This site on an IclR family transcriptional regulator poses a mixed chemical problem. A helix and its neighbouring loops and strands present several glutamates, an arginine, small hydroxyl side chains and a tryptophan, so a binder has to cover nonpolar surface while accommodating polar groups that would otherwise face water. The binder here was a 90-residue helical minibinder. All structures and binding outcomes below came from computation, with no experimental measurement behind them.

Target sequence: MTNVTARRGIQSVEIAFRILSALQTSERALPLKEIAALSELSPSATSNYMISLVRTGLASTDEKPGCYKLGPASLALGMSAINQLDGFDIVRREVIALREATLSGAAVTAWTEDGPVSLFKQEGQTRSILELRTGLIPLVTTAAGKLFIACLQPGRTDDLISRELSAEQEWSPASLREEAITELRTCGFTTVHRGDMGYVSVAAPIWDRDGYLRFAISLIGSPATLDTEIEGKQIKALLDSAVRATVALGGKVPSKIG

Starting binder: GLKGYLKELQEKKDGFISELNYIIKNPEDKEKQEKRLKKVMRSQKKFSRLFMENTGGITKEEWKELEEEYLKFAREFEDTVEEAREKLAS

A model of the two together, with the target as the first chain:
């Protein structure tokens, strides 16, 4: 065996992260058996990991005995990670200003290996039936997610896209990517209409110094309150905000998007 | 069915490309043609969203054919929009 360039990590750490990822994707505390299934582990192996995760505070049983959720150590790590993000203060200020300018819900999102994570939000003036949330958000059904589909390599997004698609949705990741790329290239922003869920969202890119997508800045509202027209006042404010944030980060708009 | 989806896609493609070609051939009134270009882009955005949302009830083999045609449509639209922009910028 001559694979001397490959580096072994510590397998138990990687497995522990699979468990933490399963907890991250759930809105509720999960029983051990369900965690085991999601993490592709036996219940007995999972139990051993949970002992350590609870002991460290990365997981917690406080909500319901026999069930687990992310614990206070995970909260502390996440908050510290946000404070360490280059450019987070810039985009947080832009979200506040964007909400003030449009009166619509506003948010900023970054990419993680588990998908797009909403880092900061501001509620709109007119309450919609949609609650804004921070944390992991859908990739296919959010405008911010569509930006990441359009801008990231297939290897980073396509498995996540496939997991989100229902059995009745047959469009491939490639087709969804091309639709997102076309929209972004021609309109400068992405849009998701979920009138069935009571919301519409739009998102614009914030680029880093190397021309890669660093953040997605979004407006979220109801179809009655958020005007998604290309030349509309709210879209202009969104695009202006994205440009200001890109400039403040020292970023550059790539010559070819997608 | 597949035939209906392919017909709808072809008819919309023909319409969008015809509008874009008109802009390309008549670039002199830039303000008017830029407004026309934005209208075409808005219409294509709405069409693609609704088309993707409303497609279903076809076989796996039929999906492959439909997706191939959709990708051709999307690429041709993008290329033609870029050509129109270049004409209006010159």
């Amino acid at each position: 065996m001559t694979n001397v360039t490959a580096r072994r990590g510590i397998q138990s750490v990687e497995i522990a992260f699979r468990i933490l990822s399963a907890l991250q994707t759930s809105e509720r505390a999960l029983p051990l058996k369900e965690i085991a299934a999601l993490s592709e582990l036996s219940p007995s192996a999972t139990s051993n990991y949970m002992i350590s995760l609870v002991r460290t505070g990365l997981a917690s049983t406080d909500e319901k005995p026999g069930c687990y959720k992310l614990g206070p150590a995970s909260l502390a790590l996440g908050m510290s990670a946000i404070n360490q993000l280059d450019g987070f203060d810039i985009v947080r200020r832009e979200v506040i200003a964007l909400r003030e300018a449009t009166l619509s819900g506003a948010a900023v999102t970054a990419w993680t290996e588990d998908g797009p994570v909403s880092l900061f939000k501001q509620e709109g003036q007119t309450r919609s039936i949609l609650e804004l949330r921070t944390g992991l958000i859908p990739l296919v059904t959010t405008a911010a997610g569509k930006l990441f589909i359009a801008c990231l390599q297939p290897g980073r997004t396509d498995d996540l896209i496939s997991r989100e698609l229902s059995a009745e949705q047959e469009w491939s990741p490639a087709s969804l990517r091309e639709e997102a790329i076309t929209e972004l290239r021609t309109c400068g922003f992405t849009t998701v209409h979920r009138g069935d869920m009571g919301y519409v969202s739009v998102a614009a890119p914030i680029w880093d110094r190397d021309g890669y997508l660093r953040f997605a800045i979004s407006l979220i509202g109801s179809p009655a309150t958020l005007d998604t027209e290309i030349e509309g006042k709210q879209i202009k404010a969104l695009l202006d905000s994205a440009v200001r944030a890109t400039v403040a980060l020292g970023g550059k708009v790539p010559s070819k998007i997608g | 069915g597949l035939k209906g989806y392919l017909k709808e896609l072809q008819e919309k493609k023909d319409g969008f490309i015809s509008e874009l070609n008109y802009i390309i051939k008549n670039p002199e009134d830039k303000e008017k043609q830029e407004k026309r270009l934005k209208k075409v882009m808005r219409s294509q955005k709405k069409f693609s969203r609704l088309f993707m949302e409303n497609t279903g009830g076809i076989t796996k083999e039929e999906w492959k054919e439909l997706e191939e045609e959709y990708l051709k449509f999307a690429r041709e639209f993008e290329d033609t929009v870029e050509e129109a922009r270049e004409k209006l910028a010159s």

The binder faced the target with its second and third helices and the loop between them. Each trial made one swap in the parent, meaning the best design up to that point.

## Trial 1: Leu66Glu

Under Leu66Glu, the interface with the target was predicted to become weaker. Leu66, on the binder's third helix, had rested against target Trp171, and the glutamate variant could not be placed with confidence. A leucine can cover an indole ring at little cost, whereas a carboxylate has to give up favourable hydration to sit there, which probably explains the loss. Leu66 stayed.

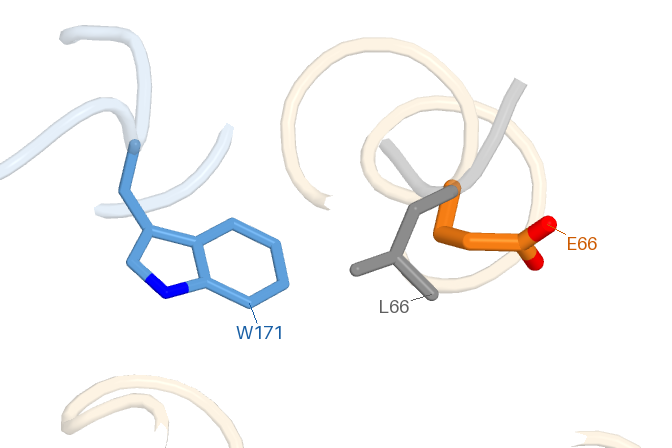
Leu66Glu is overlaid on the parent's pose, with the old side chain in gray, the new one in orange and target Trp171 in blue. In every panel, a dashed line is a polar contact in that particular model; the text follows the consensus of the predictions, so the two can differ.

## Trial 2: Ser48Ala

The modelled grip of the Ser48Ala variant on the target loosened. Ser48, on the binder's second helix, had only grazed target Glu179, yet the alanine version had no reliable bound arrangement. So slight a contact does not explain the result. The serine was kept.

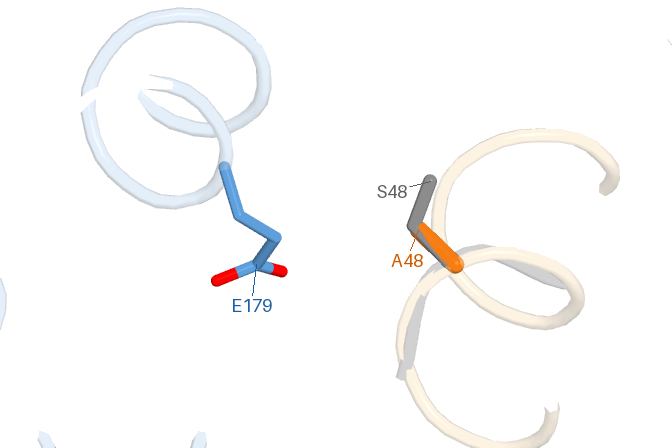
Ser48Ala is superimposed on the parent's pose beside target Glu179.

## Trial 3: Arg49Pro

What Arg49Pro did to predicted binding was weaken it. Binder Arg49 had lain against target His193, and no dependable pose emerged with proline. Besides removing that long side chain, proline lacks the backbone NH needed for helical hydrogen bonding, so it may have distorted the second helix. The swap was dropped.

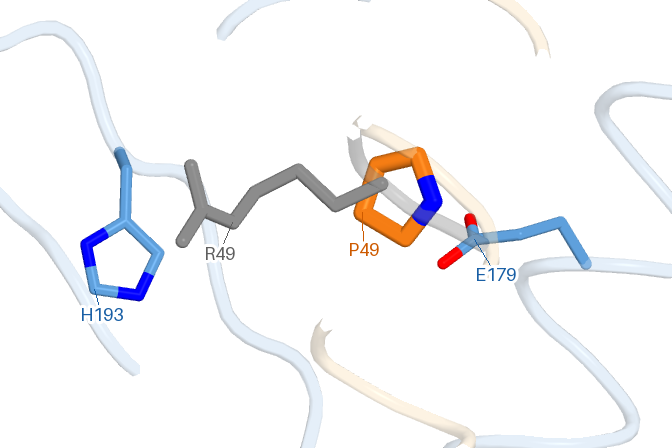
Arg49Pro is laid onto the parent's pose near target Glu179 and His193.

## Trial 4: Tyr70Val

With Tyr70Val, the computed interface became weaker. Tyr70 had reached from the binder's third helix to both Trp171 and Glu179 of the target, while the valine variant's placement was uncertain. A short, branched side chain probably could not span the surface that the aromatic ring had covered. The parent kept its tyrosine.

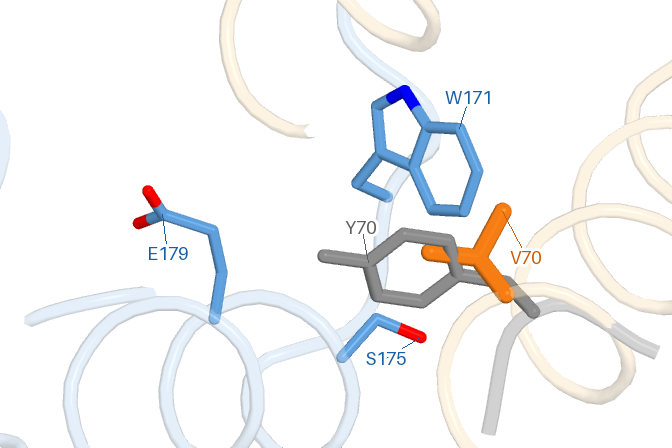
Tyr70Val is overlaid on the parent's pose with target Trp171, Ser175 and Glu179.

## Trial 5: Ala74Asn

The Ala74Asn variant's grip was predicted to loosen. Ala74, on the binder's third helix, had sat against target Glu178, and asparagine left the complex without a trustworthy pose. Asparagine holds a polar amide close to the backbone and favours helices less than alanine does, and either property could have contributed. Ala74 remained.

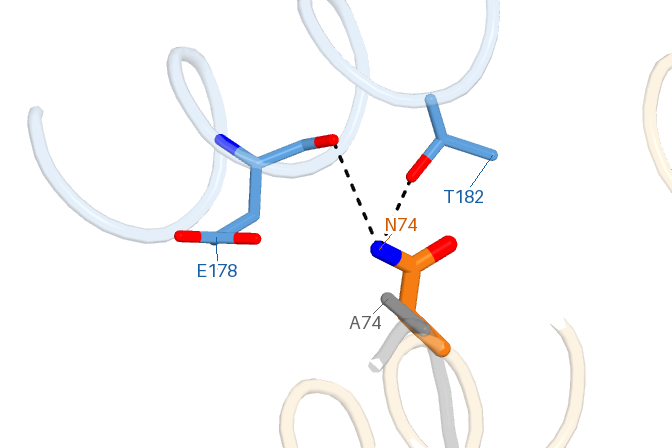
Ala74Asn is shown with target Glu178 and Thr182.

## Trial 6: Thr55Ser

The predicted effect of Thr55Ser was to weaken binding. Thr55, in the binder's connecting loop, had touched target Trp171, but the serine variant could not be positioned reliably. Serine keeps the hydroxyl and loses the methyl group, which suggests that the methyl helped to cover the ring or to shape the loop. The threonine was retained.

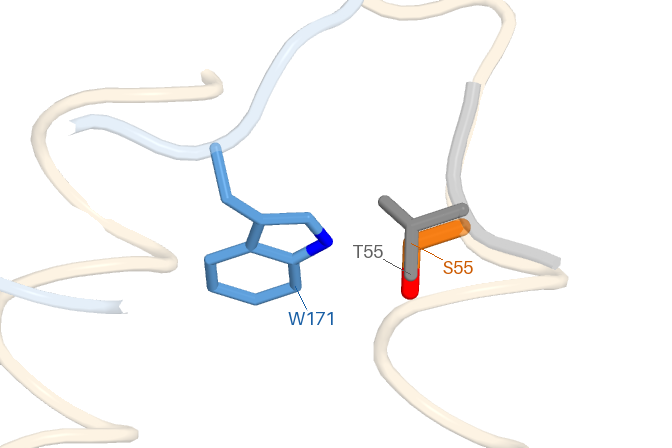
Thr55Ser is shown next to target Trp171.

## Trial 7: Leu71Ile

Under Leu71Ile, the modelled interface became much stronger. Leucine at this third-helix position had contacted only target Glu178, whereas isoleucine also reached target Ala174 and Ser175. Elsewhere, binder Lys45 gained packing against target Cys187, binder Glu67 against target Ser175, and binder Arg75 against target Glu178. Binder Arg85 lost its packing against target Thr186.

The two side chains are isomers, so the difference presumably lay in shape. Isoleucine branches closer to the backbone, which may have fitted the small residues at the start of the target helix. This variant became the parent.

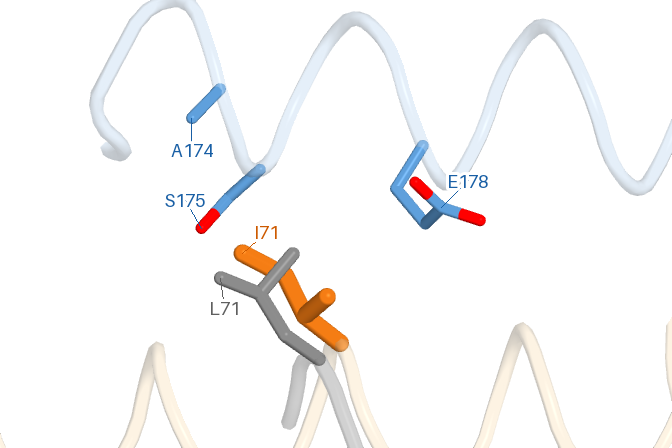
Leu71Ile is shown with target Ala174, Ser175 and Glu178.

## Trial 8: Glu67Asp

The computed grip of the Glu67Asp variant neither tightened nor loosened appreciably. Glu67, on the binder's third helix, had hydrogen bonded to target Ser172 and Ser175, including the Ser172 backbone. Aspartate preserved those bonds and the packing against target Trp171 and Ser172, though it no longer packed against Ser175. Further along, binder Glu78 lost its hydrogen bonds to target Thr182 and gained packing against target Arg185.

The shorter carboxylate apparently served the same purpose. With no clear advantage to the swap, the parent kept Glu67.

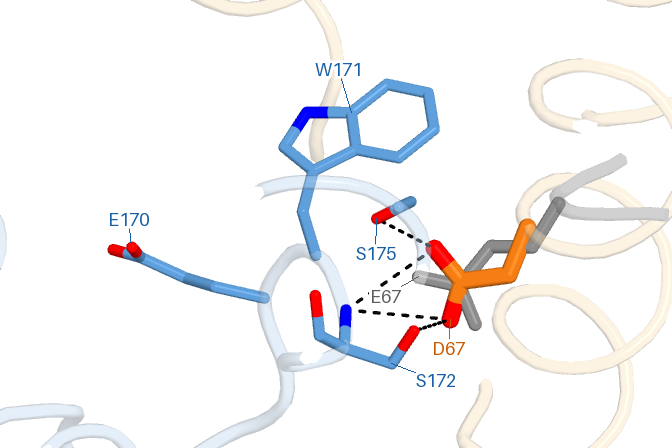
Glu67Asp is shown among target Glu170, Trp171, Ser172 and Ser175.

## Trial 9: Glu67Lys

What Glu67Lys did to predicted binding was weaken it sharply. The parent's glutamate had hydrogen bonded to target Ser172 and Ser175, and the lysine variant yielded no convincing pose. A carboxylate can accept hydrogen bonds from hydroxyls and a backbone NH, while lysine's ammonium group can only donate. That local mismatch probably outweighed any attraction to the target's acidic surface, and the swap was discarded.

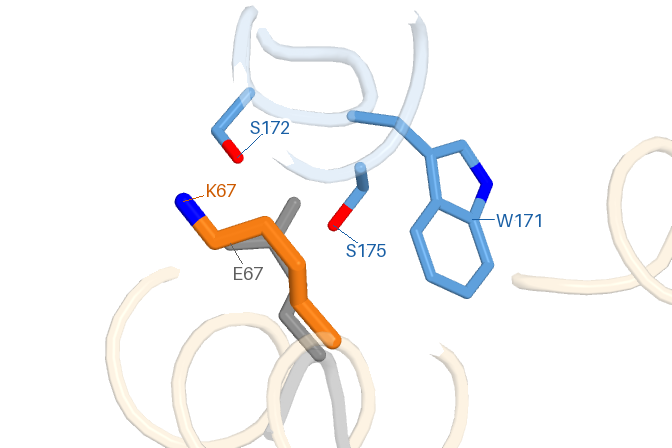
Glu67Lys is laid onto the parent's pose with target Trp171, Ser172 and Ser175.

## Trial 10: Met52Asn

With Met52Asn, the interface was predicted to become far weaker. Met52, on the binder's second helix, had nestled among target Trp171, Ser175, Leu176 and Glu179 and made a backbone hydrogen bond to Trp171. How the asparagine variant would sit was unresolved. Its short, polar side chain was probably a poor filler for a space occupied by flexible, nonpolar methionine. Met52 stayed.

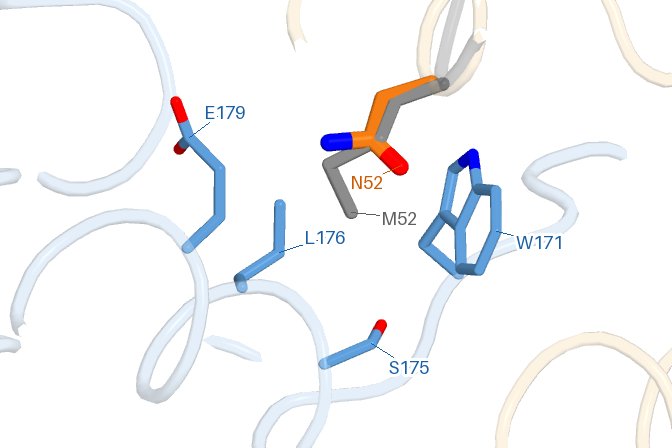
Met52Asn is shown with target Trp171, Ser175, Leu176 and Glu179.

## Trial 11: Met41Ile

The Met41Ile variant's modelled grip on the target tightened. At this second-helix position, both methionine and isoleucine leaned on target Thr186, and the only other change was that binder Lys45 stopped touching target Cys187. These contacts do not account for the gain, although a less flexible side chain might cost less to immobilise. The swap was carried forward alongside Leu71Ile.

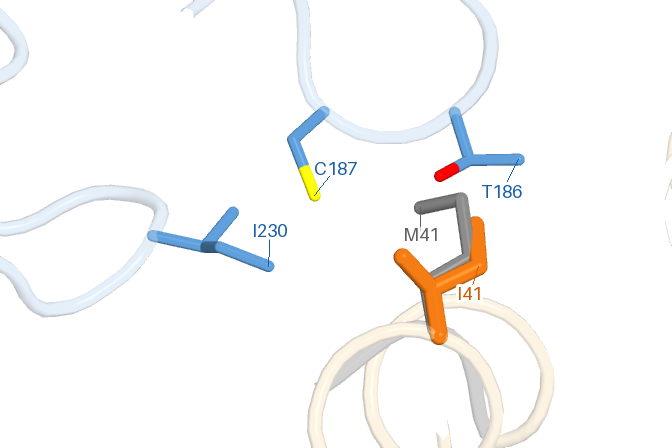
Met41Ile is shown near target Thr186, Cys187 and Ile230.

## Trial 12: Glu78Ala

The computed effect of Glu78Ala was to strengthen binding. Glu78, on the binder's third helix, had hydrogen bonded to target Thr182 and formed a salt bridge with target Arg185, but it also sat close to the like charge of target Glu178. Alanine simply packed against Thr182 and Arg185. Meanwhile, binder Asp79 picked up a salt bridge to Arg185, binder Ala74 gained a backbone hydrogen bond to Thr182, and binder Ile41 reached target Ile230.

Relief of charge repulsion, with neighbours taking over the polar partners, is a plausible explanation. A residue with attractive contacts can still carry a net cost. Ala78 joined the parent.

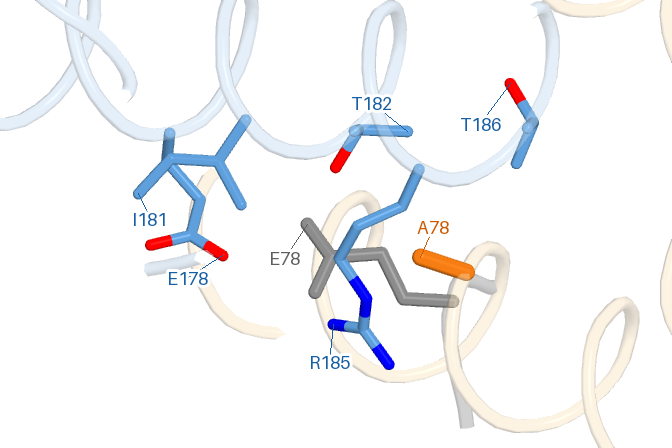
Glu78Ala is shown with target Glu178, Ile181, Thr182, Arg185 and Thr186.

## Trial 13: Glu67Leu

Under Glu67Leu, the predicted interface became much weaker. Leucine still touched target Trp171 and Ser175, but the hydrogen bonds to target Ser172 and Ser175 disappeared. The losses extended to the second helix: binder Phe51 came away from Trp171, and binder Met52 lost its backbone hydrogen bond to Trp171 and its packing against Ser175.

Taken with the aspartate and lysine results, this suggests that a carboxylate here held the binder in register around the target's tryptophan loop. Glu67 was kept.

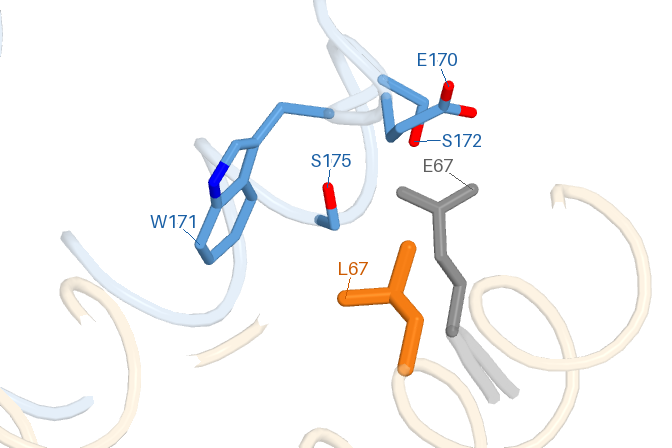
Glu67Leu is shown beside target Glu170, Trp171, Ser172 and Ser175.

## Trial 14: Ala74Lys

The predicted grip of the Ala74Lys variant stayed about the same. Lysine retained alanine's packing and backbone hydrogen bond with target Thr182, and added packing and a salt bridge with target Glu179. Binder Tyr70 switched from packing against Glu179 to hydrogen bonding with it, and binder Lys45 regained target Cys187. However, binder Met52 lost contact with target Ser175, as did binder Leu66 with target Trp171.

The gains and losses may have cancelled, and the parent kept Ala74. The tolerance of lysine also argues against size alone as asparagine's problem, although that swap was made in a different parent.

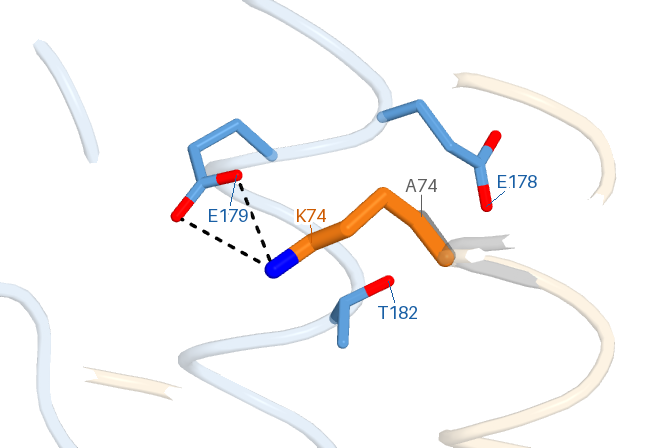
Ala74Lys is shown with target Glu178, Glu179 and Thr182.

## The overall design and what the target wants

The best design was Met41Ile/Leu71Ile/Glu78Ala, which had a confidently modelled interface and was predicted to bind far better than the start.

Final binder: GLKGYLKELQEKKDGFISELNYIIKNPEDKEKQEKRLKKVIRSQKKFSRLFMENTGGITKEEWKELEEEYIKFAREFADTVEEAREKLAS

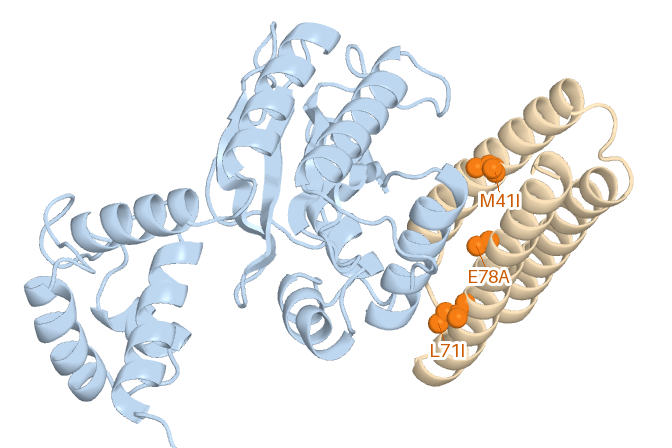
The whole final complex shows the target in pale blue and the binder in pale orange, with the Met41Ile/Leu71Ile/Glu78Ala side chains as orange spheres.

The predictions favoured a largely nonpolar enclosure for target Trp171, built from binder Phe51, Met52, Thr55, Trp63, Leu66 and Tyr70. Beside it, they favoured glutamate or aspartate at binder position 67 to hydrogen bond with target Ser172 and Ser175. Along the target helix, the preferred binder residues were isoleucine at 71 and 41 and alanine at 78, while 74 accepted alanine or lysine.

Salt bridges completed the modelled interface, pairing binder Lys38, Arg42, Lys45 and Arg75 with target Glu231, Glu229, Glu183 and Glu178 respectively, and binder Asp79 and Glu82 with target Arg185. None of those binder residues was swapped, so their individual value remained untested.

The predictions argued against shrinking the residues around the target tryptophan or making them more polar, and against losing the binder's carboxylate at 67. They also disfavoured alanine at 48, proline at 49, asparagine at 74, and a glutamate at 78 next to target Glu178.